# Editing a minibinder against a Streptomyces tetratricopeptide repeat protein

Target sequence: MAGDEAGAATAQTEVLADKLRVLGPDHPDTLLGRNNLAHWRGEAGDAAGAATAFAELLADQLRVLGPDHPDTLVTRYYLTYWRGQADGASGGVR

Starting minibinder: SELREILVEAFKSLMKWLKEAKLNRAMVDNFLNMAEFVKDPAEKKFVESTKKALKPTPKDSNDSAKLYKKVSKIYKDFEKELQ

Structure prediction before any mutation:
């Protein structure tokens, strides 16, 4: 029954899905939940997954809050940070 | 650096909201959580000093104006340290 701790991260994802359904994608609690989940992905070692999640969140914050809102800019910081972490792990050449 | 530029932009936006007495605790906490991710010593000092100054949430426009002046000085000290 390995994965009960990973099951907690899955439960957080299910809580977010409920927030999306009940509150909608633009609600502050939904945006906070998406931010928290993206951080968990990065801390778990999935820097690329975290960066993708923050990019998606940023797109919605740009629409809902605008480009100059403090929360939008903080998300840009996190996106840049996790992209940097993902790039540091990459050895590929394009 | 790109991270520093975004940190400064986020801070200046936070200052605008503080000046207009519109700043709330969630916005402050979101900005201050960046302390975990800031590695540069000058940036870390700047964020930690800002955290201390904004520990109490401003209660009214007079309190917001006092905090604005305090945080503005912290930013000016940060700028000097970079030069």
């Amino acid at each position: 029954m390995a994965g009960d701790e990973a099951g907690a991260a899955t439960a957080q994802t299910e809580v977010l899905a409920d927030k999306l359904r009940v509150l909608g994608p633009d609600h502050p609690d939904t945006l906070l939940g998406r931010n928290n989940l993206a951080h968990w992905r990065g801390e778990a070692g999935d820097a690329a997954g975290a960066a993708t999640a923050f990019a998606e969140l940023l797109a919605d914050q740009l629409r809902v809050l605008g480009p100059d809102h403090p929360d939008t800019l903080v998300t840009r910081y996190y996106l840049t940070y996790w992209r940097g972490q993902a790039d540091g792990a990459s050895g590929g050449v394009r | 650096s790109e991270l520093r530029e975004i940190l400064v932009e986020a801070f200046k936006s936070l200052m605008k909201w503080l000046k207009e007495a519109k700043l709330n605790r969630a916005m402050v906490d979101n900005f201050l959580n960046m302390a975990e991710f800031v590695k540069d010593p000058a940036e870390k000092k700047f964020v930690e000093s800002t955290k201390k100054a904004l520990k109490p949430t401003p209660k009214d426009s007079n309190d917001s104006a006092k905090l604005y002046k305090k945080v503005s000085k912290i930013y000016k000290d940060f700028e000097k340290e970079l030069q």

The site was a mostly helical face of the target, running from His69 and Pro70 past Leu73 and Val74 to Tyr77, Tyr78 and Tyr81. The binder met it with its first two helices and the following loop. All structures and effects here were computed, and none was measured. Each mutant was compared with the parent sequence, the best design up to that point.

## Glu36Gln/Lys39His

Binder Glu36 had no steady contact, and Lys39 grazed target Tyr81 and Gln85. The pair gave a predicted gain and became the parent sequence. The pose shifted: His39 hydrogen-bonded to target Glu43 and lay against Tyr81 and Trp82, while Gln36 brushed target Tyr78. A ring may suit this aromatic patch, though neither edit was tested alone.

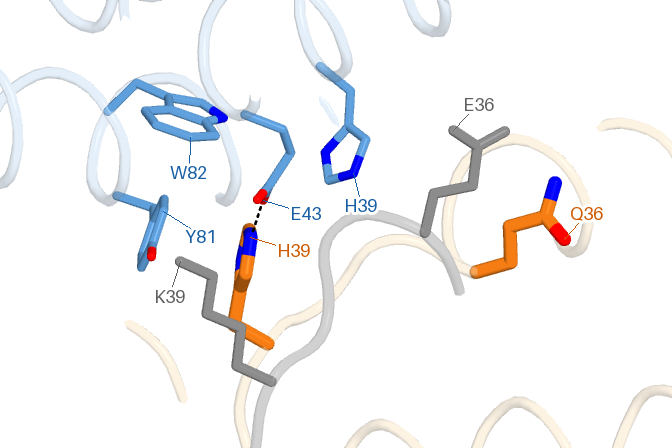
Lys39His and Glu36Gln near target His39, Glu43, Tyr81 and Trp82, with the old binder overlaid on the new pose (old side chains gray, new orange, target blue). Each close-up shows one of several predicted models, with close polar atoms joined by dashes; a bond that most other predictions lack is treated as absent in the text.

## Ile6Val/Phe31Arg/His39Met

Binder Ile6 touched target Arg76 and Tyr77, Phe31 covered Pro70 and Val74, and His39 reached Glu43, Tyr81 and Trp82. This mutant was expected to be a much weaker binder. Val6 kept its partners, Arg31 traded its own for a salt bridge to target Asp71, and Met39 retained only target Tyr81. The salt bridge probably could not replace the lost packing.

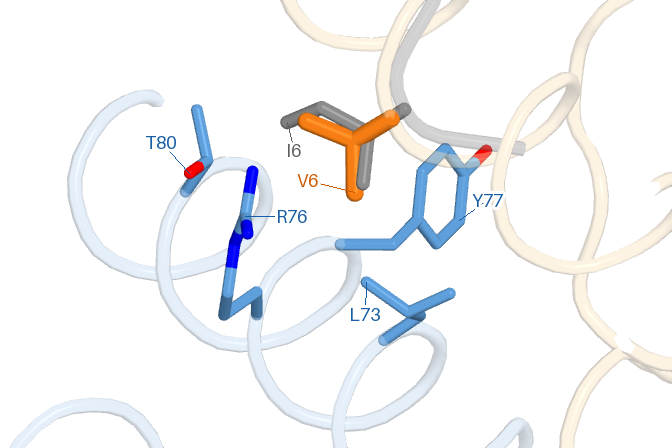
Ile6Val beside target Leu73, Arg76, Tyr77 and Thr80.

## Glu2Gln/Met27Arg/Gln36Phe

Binder Glu2 rested on target Thr80, while Met27 and Gln36 skimmed target His69 and Tyr78, respectively. The edits were predicted to be tolerated, without benefit. Arg27 reached target Pro28, and Gln2 and Phe36 made only faint contact, suggesting peripheral positions.

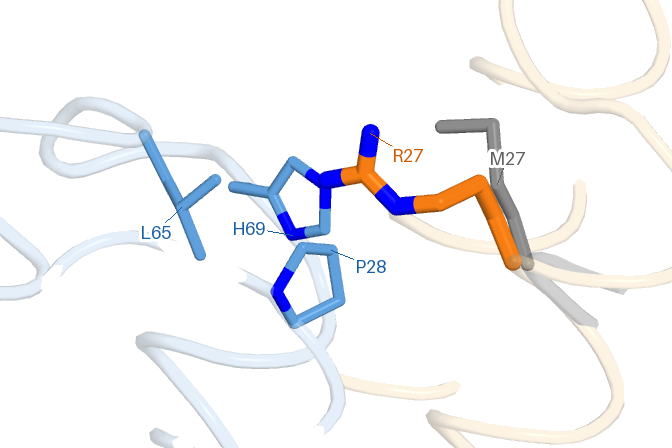
Met27Arg with target Pro28, Leu65 and His69.

## Trp17Gln/His39Pro

Binder Trp17 covered target His69 and Pro70, and His39 bonded to target Glu43 beside Tyr81 and Trp82. A predicted loss followed. Gln17 kept only target Pro70, Pro39 grazed target Tyr77, and the pose shifted. Removing aromatic rings at both ends of the interface probably loosened it.

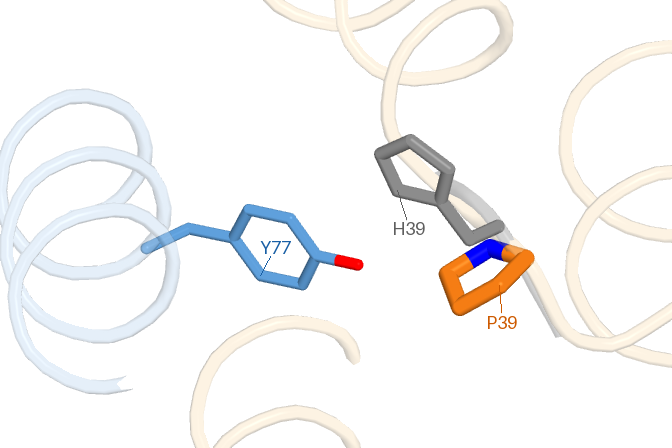
Trp17Gln/His39Pro, showing position 39 near target Tyr77, with the old binder overlaid on the new pose.

## Ser13Leu/Leu14Lys

Both binder residues touched target Pro70, and Ser13 also hydrogen-bonded to the backbone of target Asp68. The pair was expected to reduce affinity. Leu13 spread over target Asp68, His69, Pro70 and Leu73 but lacked the hydroxyl for that bond. Lys14 still met target Pro70, though its charge may fit poorly there.

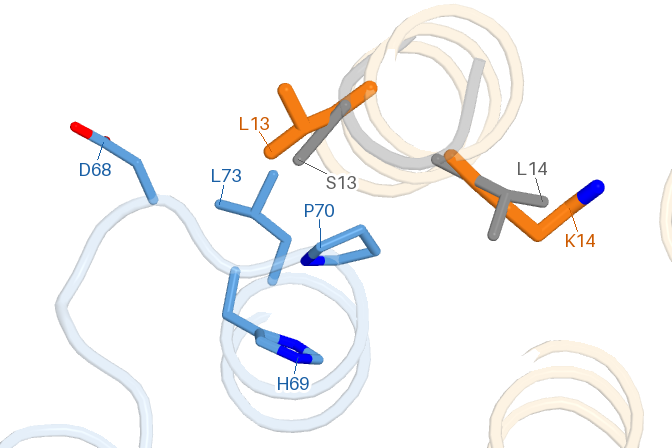
Ser13Leu and Leu14Lys with target Asp68, His69, Pro70 and Leu73.

## Trp17Leu/Thr50Val

Binder Trp17 lay over target His69 and Pro70, while Thr50, in helix 3, had no lasting contact. The mutant was expected to be a weaker binder. Leu17 lost target His69, Val50 gained no partner, and the pose shifted. As with glutamine, the missing ring was a plausible cause.

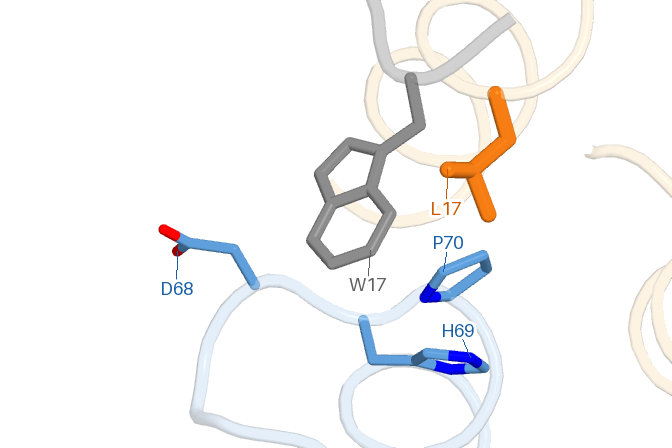
Trp17Leu beside target Asp68, His69 and Pro70.

## Leu3Val/Phe31Gln/Gln36Glu

Binder Leu3 touched target Tyr77, Thr80 and Tyr81, Phe31 met Pro70 and Val74, and Gln36 grazed Tyr78. The combination was predicted to be very damaging. Val3 lost target Tyr81, Gln31 lost target Val74, and Glu36 had no steady partner. Reduced hydrophobic coverage probably contributed.

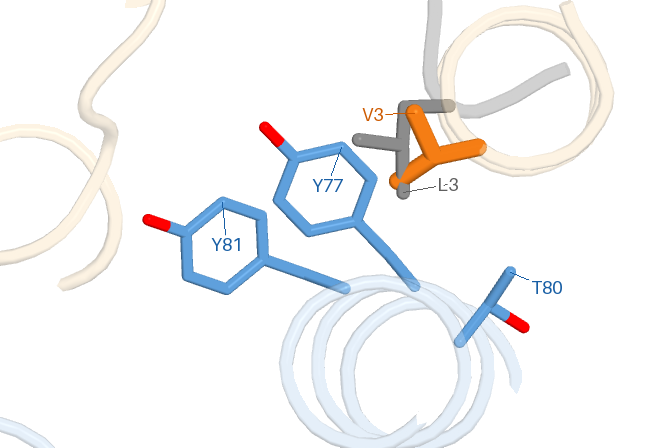
Leu3Val with target Tyr77, Thr80 and Tyr81.

## Phe31Tyr/Ala35Glu

In binder helix 2, Phe31 sat against target Pro70 and Val74, while Ala35 touched target Val74 and made a backbone hydrogen bond to Tyr78. The result was a predicted loss. Tyr31 only brushed target Val74, and Glu35 lost its contacts. A longer, charged side chain may not fit where alanine did.

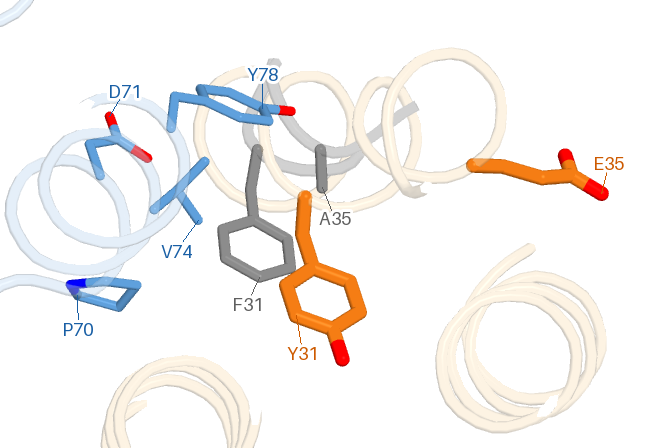
Phe31Tyr and Ala35Glu with target Pro70, Asp71, Val74 and Tyr78.

## Leu7Asn/Ala35Ser/Phe37Asn

Binder Leu7 touched target Tyr77, Ala35 met Val74 and Tyr78, and Phe37 lay among target Asn36, His39 and Tyr78. Predicted affinity hardly changed. Asn7 kept its partner and Ser35 made lighter contact. Asn37 still touched target His39 and kept the backbone bond to Tyr78, which may matter more than the ring.

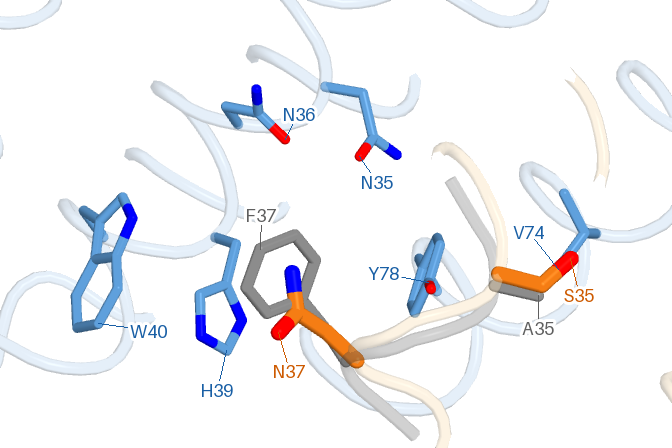
Phe37Asn and Ala35Ser with target Asn35, Asn36, His39, Trp40, Val74 and Tyr78.

## Ile6Leu/Ala10Asn/Val38Met

Binder Ile6 contacted target Arg76 and Tyr77, Ala10 met Leu73, and Val38 met Tyr77 and Tyr78. These edits were predicted to be neutral. Leu6 added target Thr80, and Asn10 and Met38 both reached target Val74. Losses elsewhere, including binder Ser13 against target Pro70, may have offset this.

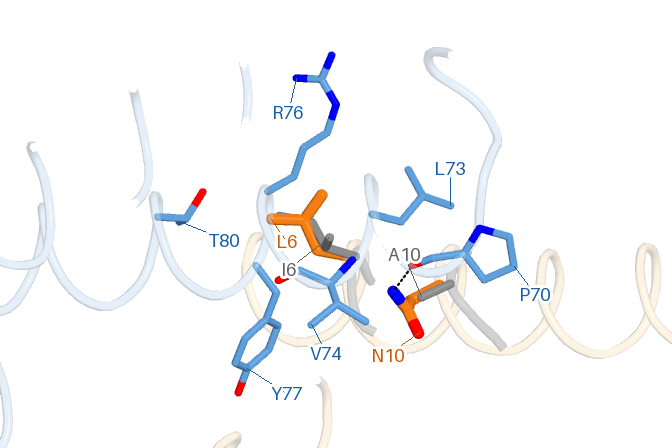
Ile6Leu and Ala10Asn with target Pro70, Leu73, Val74, Arg76, Tyr77 and Thr80.

## Phe31Tyr/Ala35Pro

Binder Phe31 covered target Pro70 and Val74, and Ala35 contacted target Val74 and Tyr78. Affinity was expected to fall sharply. Tyr31 kept both partners and hydrogen-bonded to the backbone of target Pro70, but Pro35 lost its contacts. Proline lacks an amide hydrogen and may have distorted helix 2.

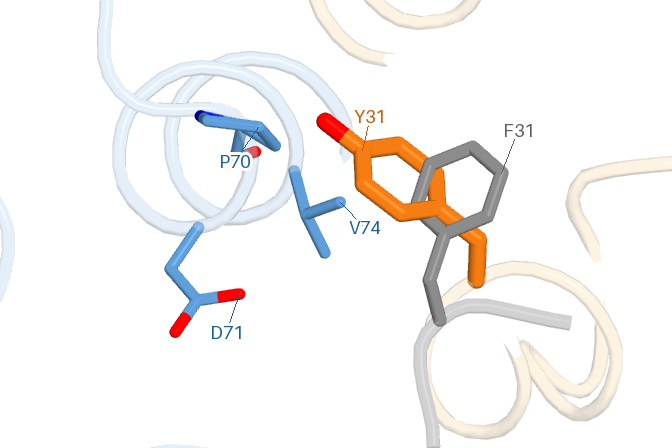
Phe31Tyr near target Pro70, Asp71 and Val74, with the old binder overlaid on the new pose.

## Glu9Arg/Phe31Tyr

Binder Glu9 touched target Leu73 and formed a salt bridge with Arg76, while Phe31 met target Pro70 and Val74. The pair was predicted to be tolerated, with no gain. Arg9 lost the salt bridge, apparently at little cost. Tyr31 kept phenylalanine's contacts, suggesting that the position 35 edits drove the earlier losses with tyrosine.

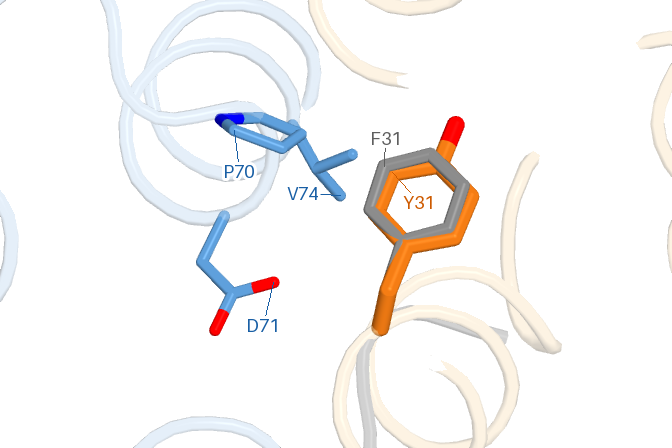
Phe31Tyr with target Pro70, Asp71 and Val74.

## Glu9Pro/Asn33Asp/Met34Lys

Binder Glu9 contacted target Leu73 and Arg76, and Asn33 touched Leu32. Met34 lay against target Asn35 and Asp71, with a backbone bond to Tyr78. The edits were expected to enhance affinity, and this mutant became the parent sequence. Pro9 only skimmed target Leu73, and Asp33 kept target Leu32. Lys34 hydrogen-bonded to target Asn35 and Thr75 and lay along Asp71, Val74 and Thr75. Its nonpolar stem and polar tip plausibly suit this mixed surface, although its effect was not isolated.

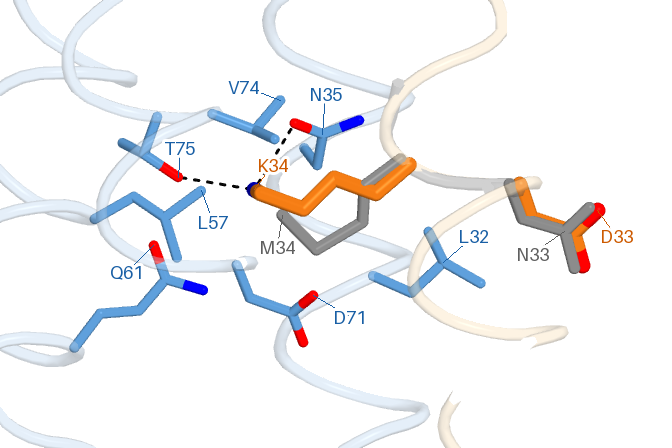
Met34Lys and Asn33Asp with target Leu32, Asn35, Leu57, Gln61, Asp71, Val74 and Thr75.

## Trp17Phe/Asp60Ser/Tyr68Lys

Binder Trp17 covered target His69 and Pro70, whereas binder Asp60 and Tyr68 had no steady contacts. The predicted loss was large. Phe17 kept both partners, and the other positions gained none. Binder Asn30 lost its bond to target Asp71, but contacts alone explained little, and the distant edits may have disturbed the fold.

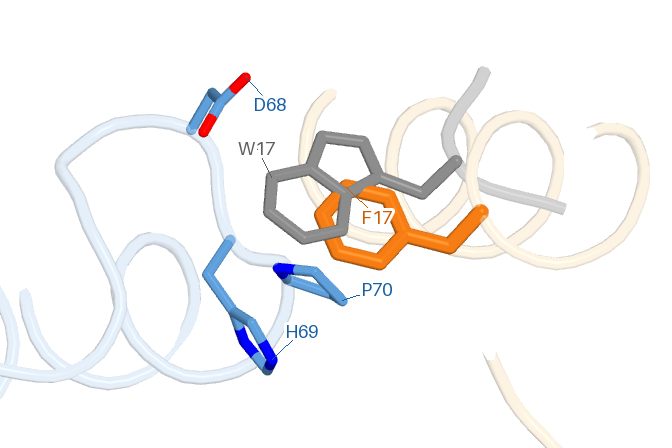
Trp17Phe beside target Asp68, His69 and Pro70.

## Trp17Phe/Glu43Ile

Binder Trp17 touched target His69 and Pro70, and binder Glu43 had no stable partner in this parent sequence. Affinity was expected to stay about the same. Phe17 kept those contacts and added target Asp68, while Ile43 made none. Binder Asn30 again lost its bond, so the preceding drop more likely involved Asp60Ser or Tyr68Lys.

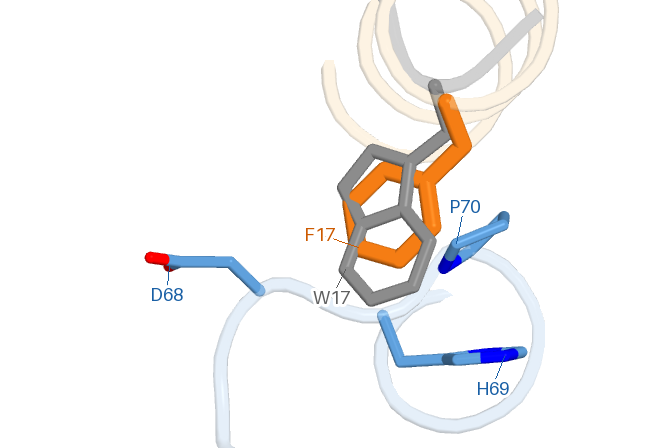
Trp17Phe with target Asp68, His69 and Pro70.

## Ala10Ile/Phe31Tyr

Binder Ala10 sat against target Leu73 and Val74, and Phe31 against Pro70 and Val74. The pair was predicted to be severely damaging. No reliable bound arrangement emerged, so contacts could not be assigned. Tyr31 and Asn10 had each appeared in tolerated mutants, so branched isoleucine, or its pairing with tyrosine, may have crowded target Val74.

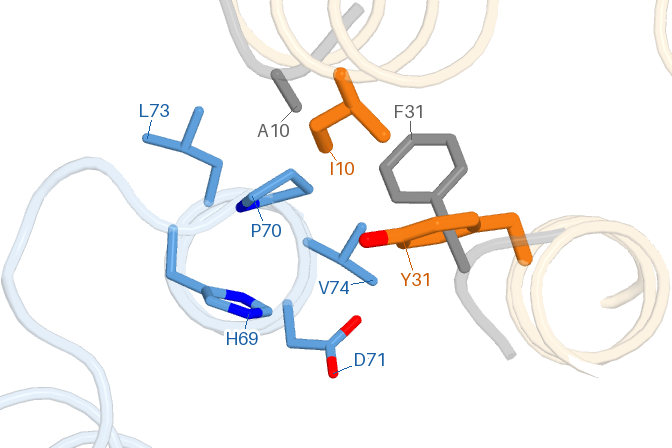
Ala10Ile and Phe31Tyr with target His69, Pro70, Asp71, Leu73 and Val74.

## The resulting design

The best design carried Glu9Pro/Asn33Asp/Met34Lys/Glu36Gln/Lys39His. It had a confidently modelled interface and was expected to be a stronger binder than the starting design.

Final sequence: SELREILVPAFKSLMKWLKEAKLNRAMVDNFLDKAQFVHDPAEKKFVESTKKALKPTPKDSNDSAKLYKKVSKIYKDFEKELQ

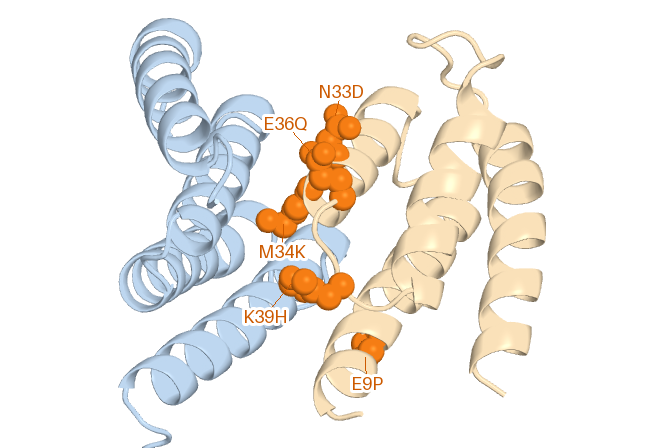
The final complex, with the target pale blue, the binder pale orange and side chains differing from the start as orange spheres.

## What the target wants

The predictions favored hydrophobic coverage of the target's Pro70 to Tyr81 stretch by binder Leu3, Ile6, Leu14 and Phe31, with a compact residue at position 10. Aromatic rings suited binder position 17, over target His69 and Pro70, and position 31, over Pro70 and Val74.

Favored polar contacts linked binder Ser13 to the backbone of target Asp68, binder Lys34 to target Asn35 and Thr75, and binder His39 to target Tyr77 and Tyr81. Binder positions 2, 7, 9, 27, 36 and 37 appeared more permissive.

Because edits came in groups, the warnings are inferences. The predictions disfavored nonaromatic residues at binder positions 17 and 31, glutamate or proline at 35, methionine or proline at 39, and the combinations Ser13Leu/Leu14Lys and Ala10Ile/Phe31Tyr. They also advised caution at binder Asp60 and Tyr68, although neither steadily touched the target.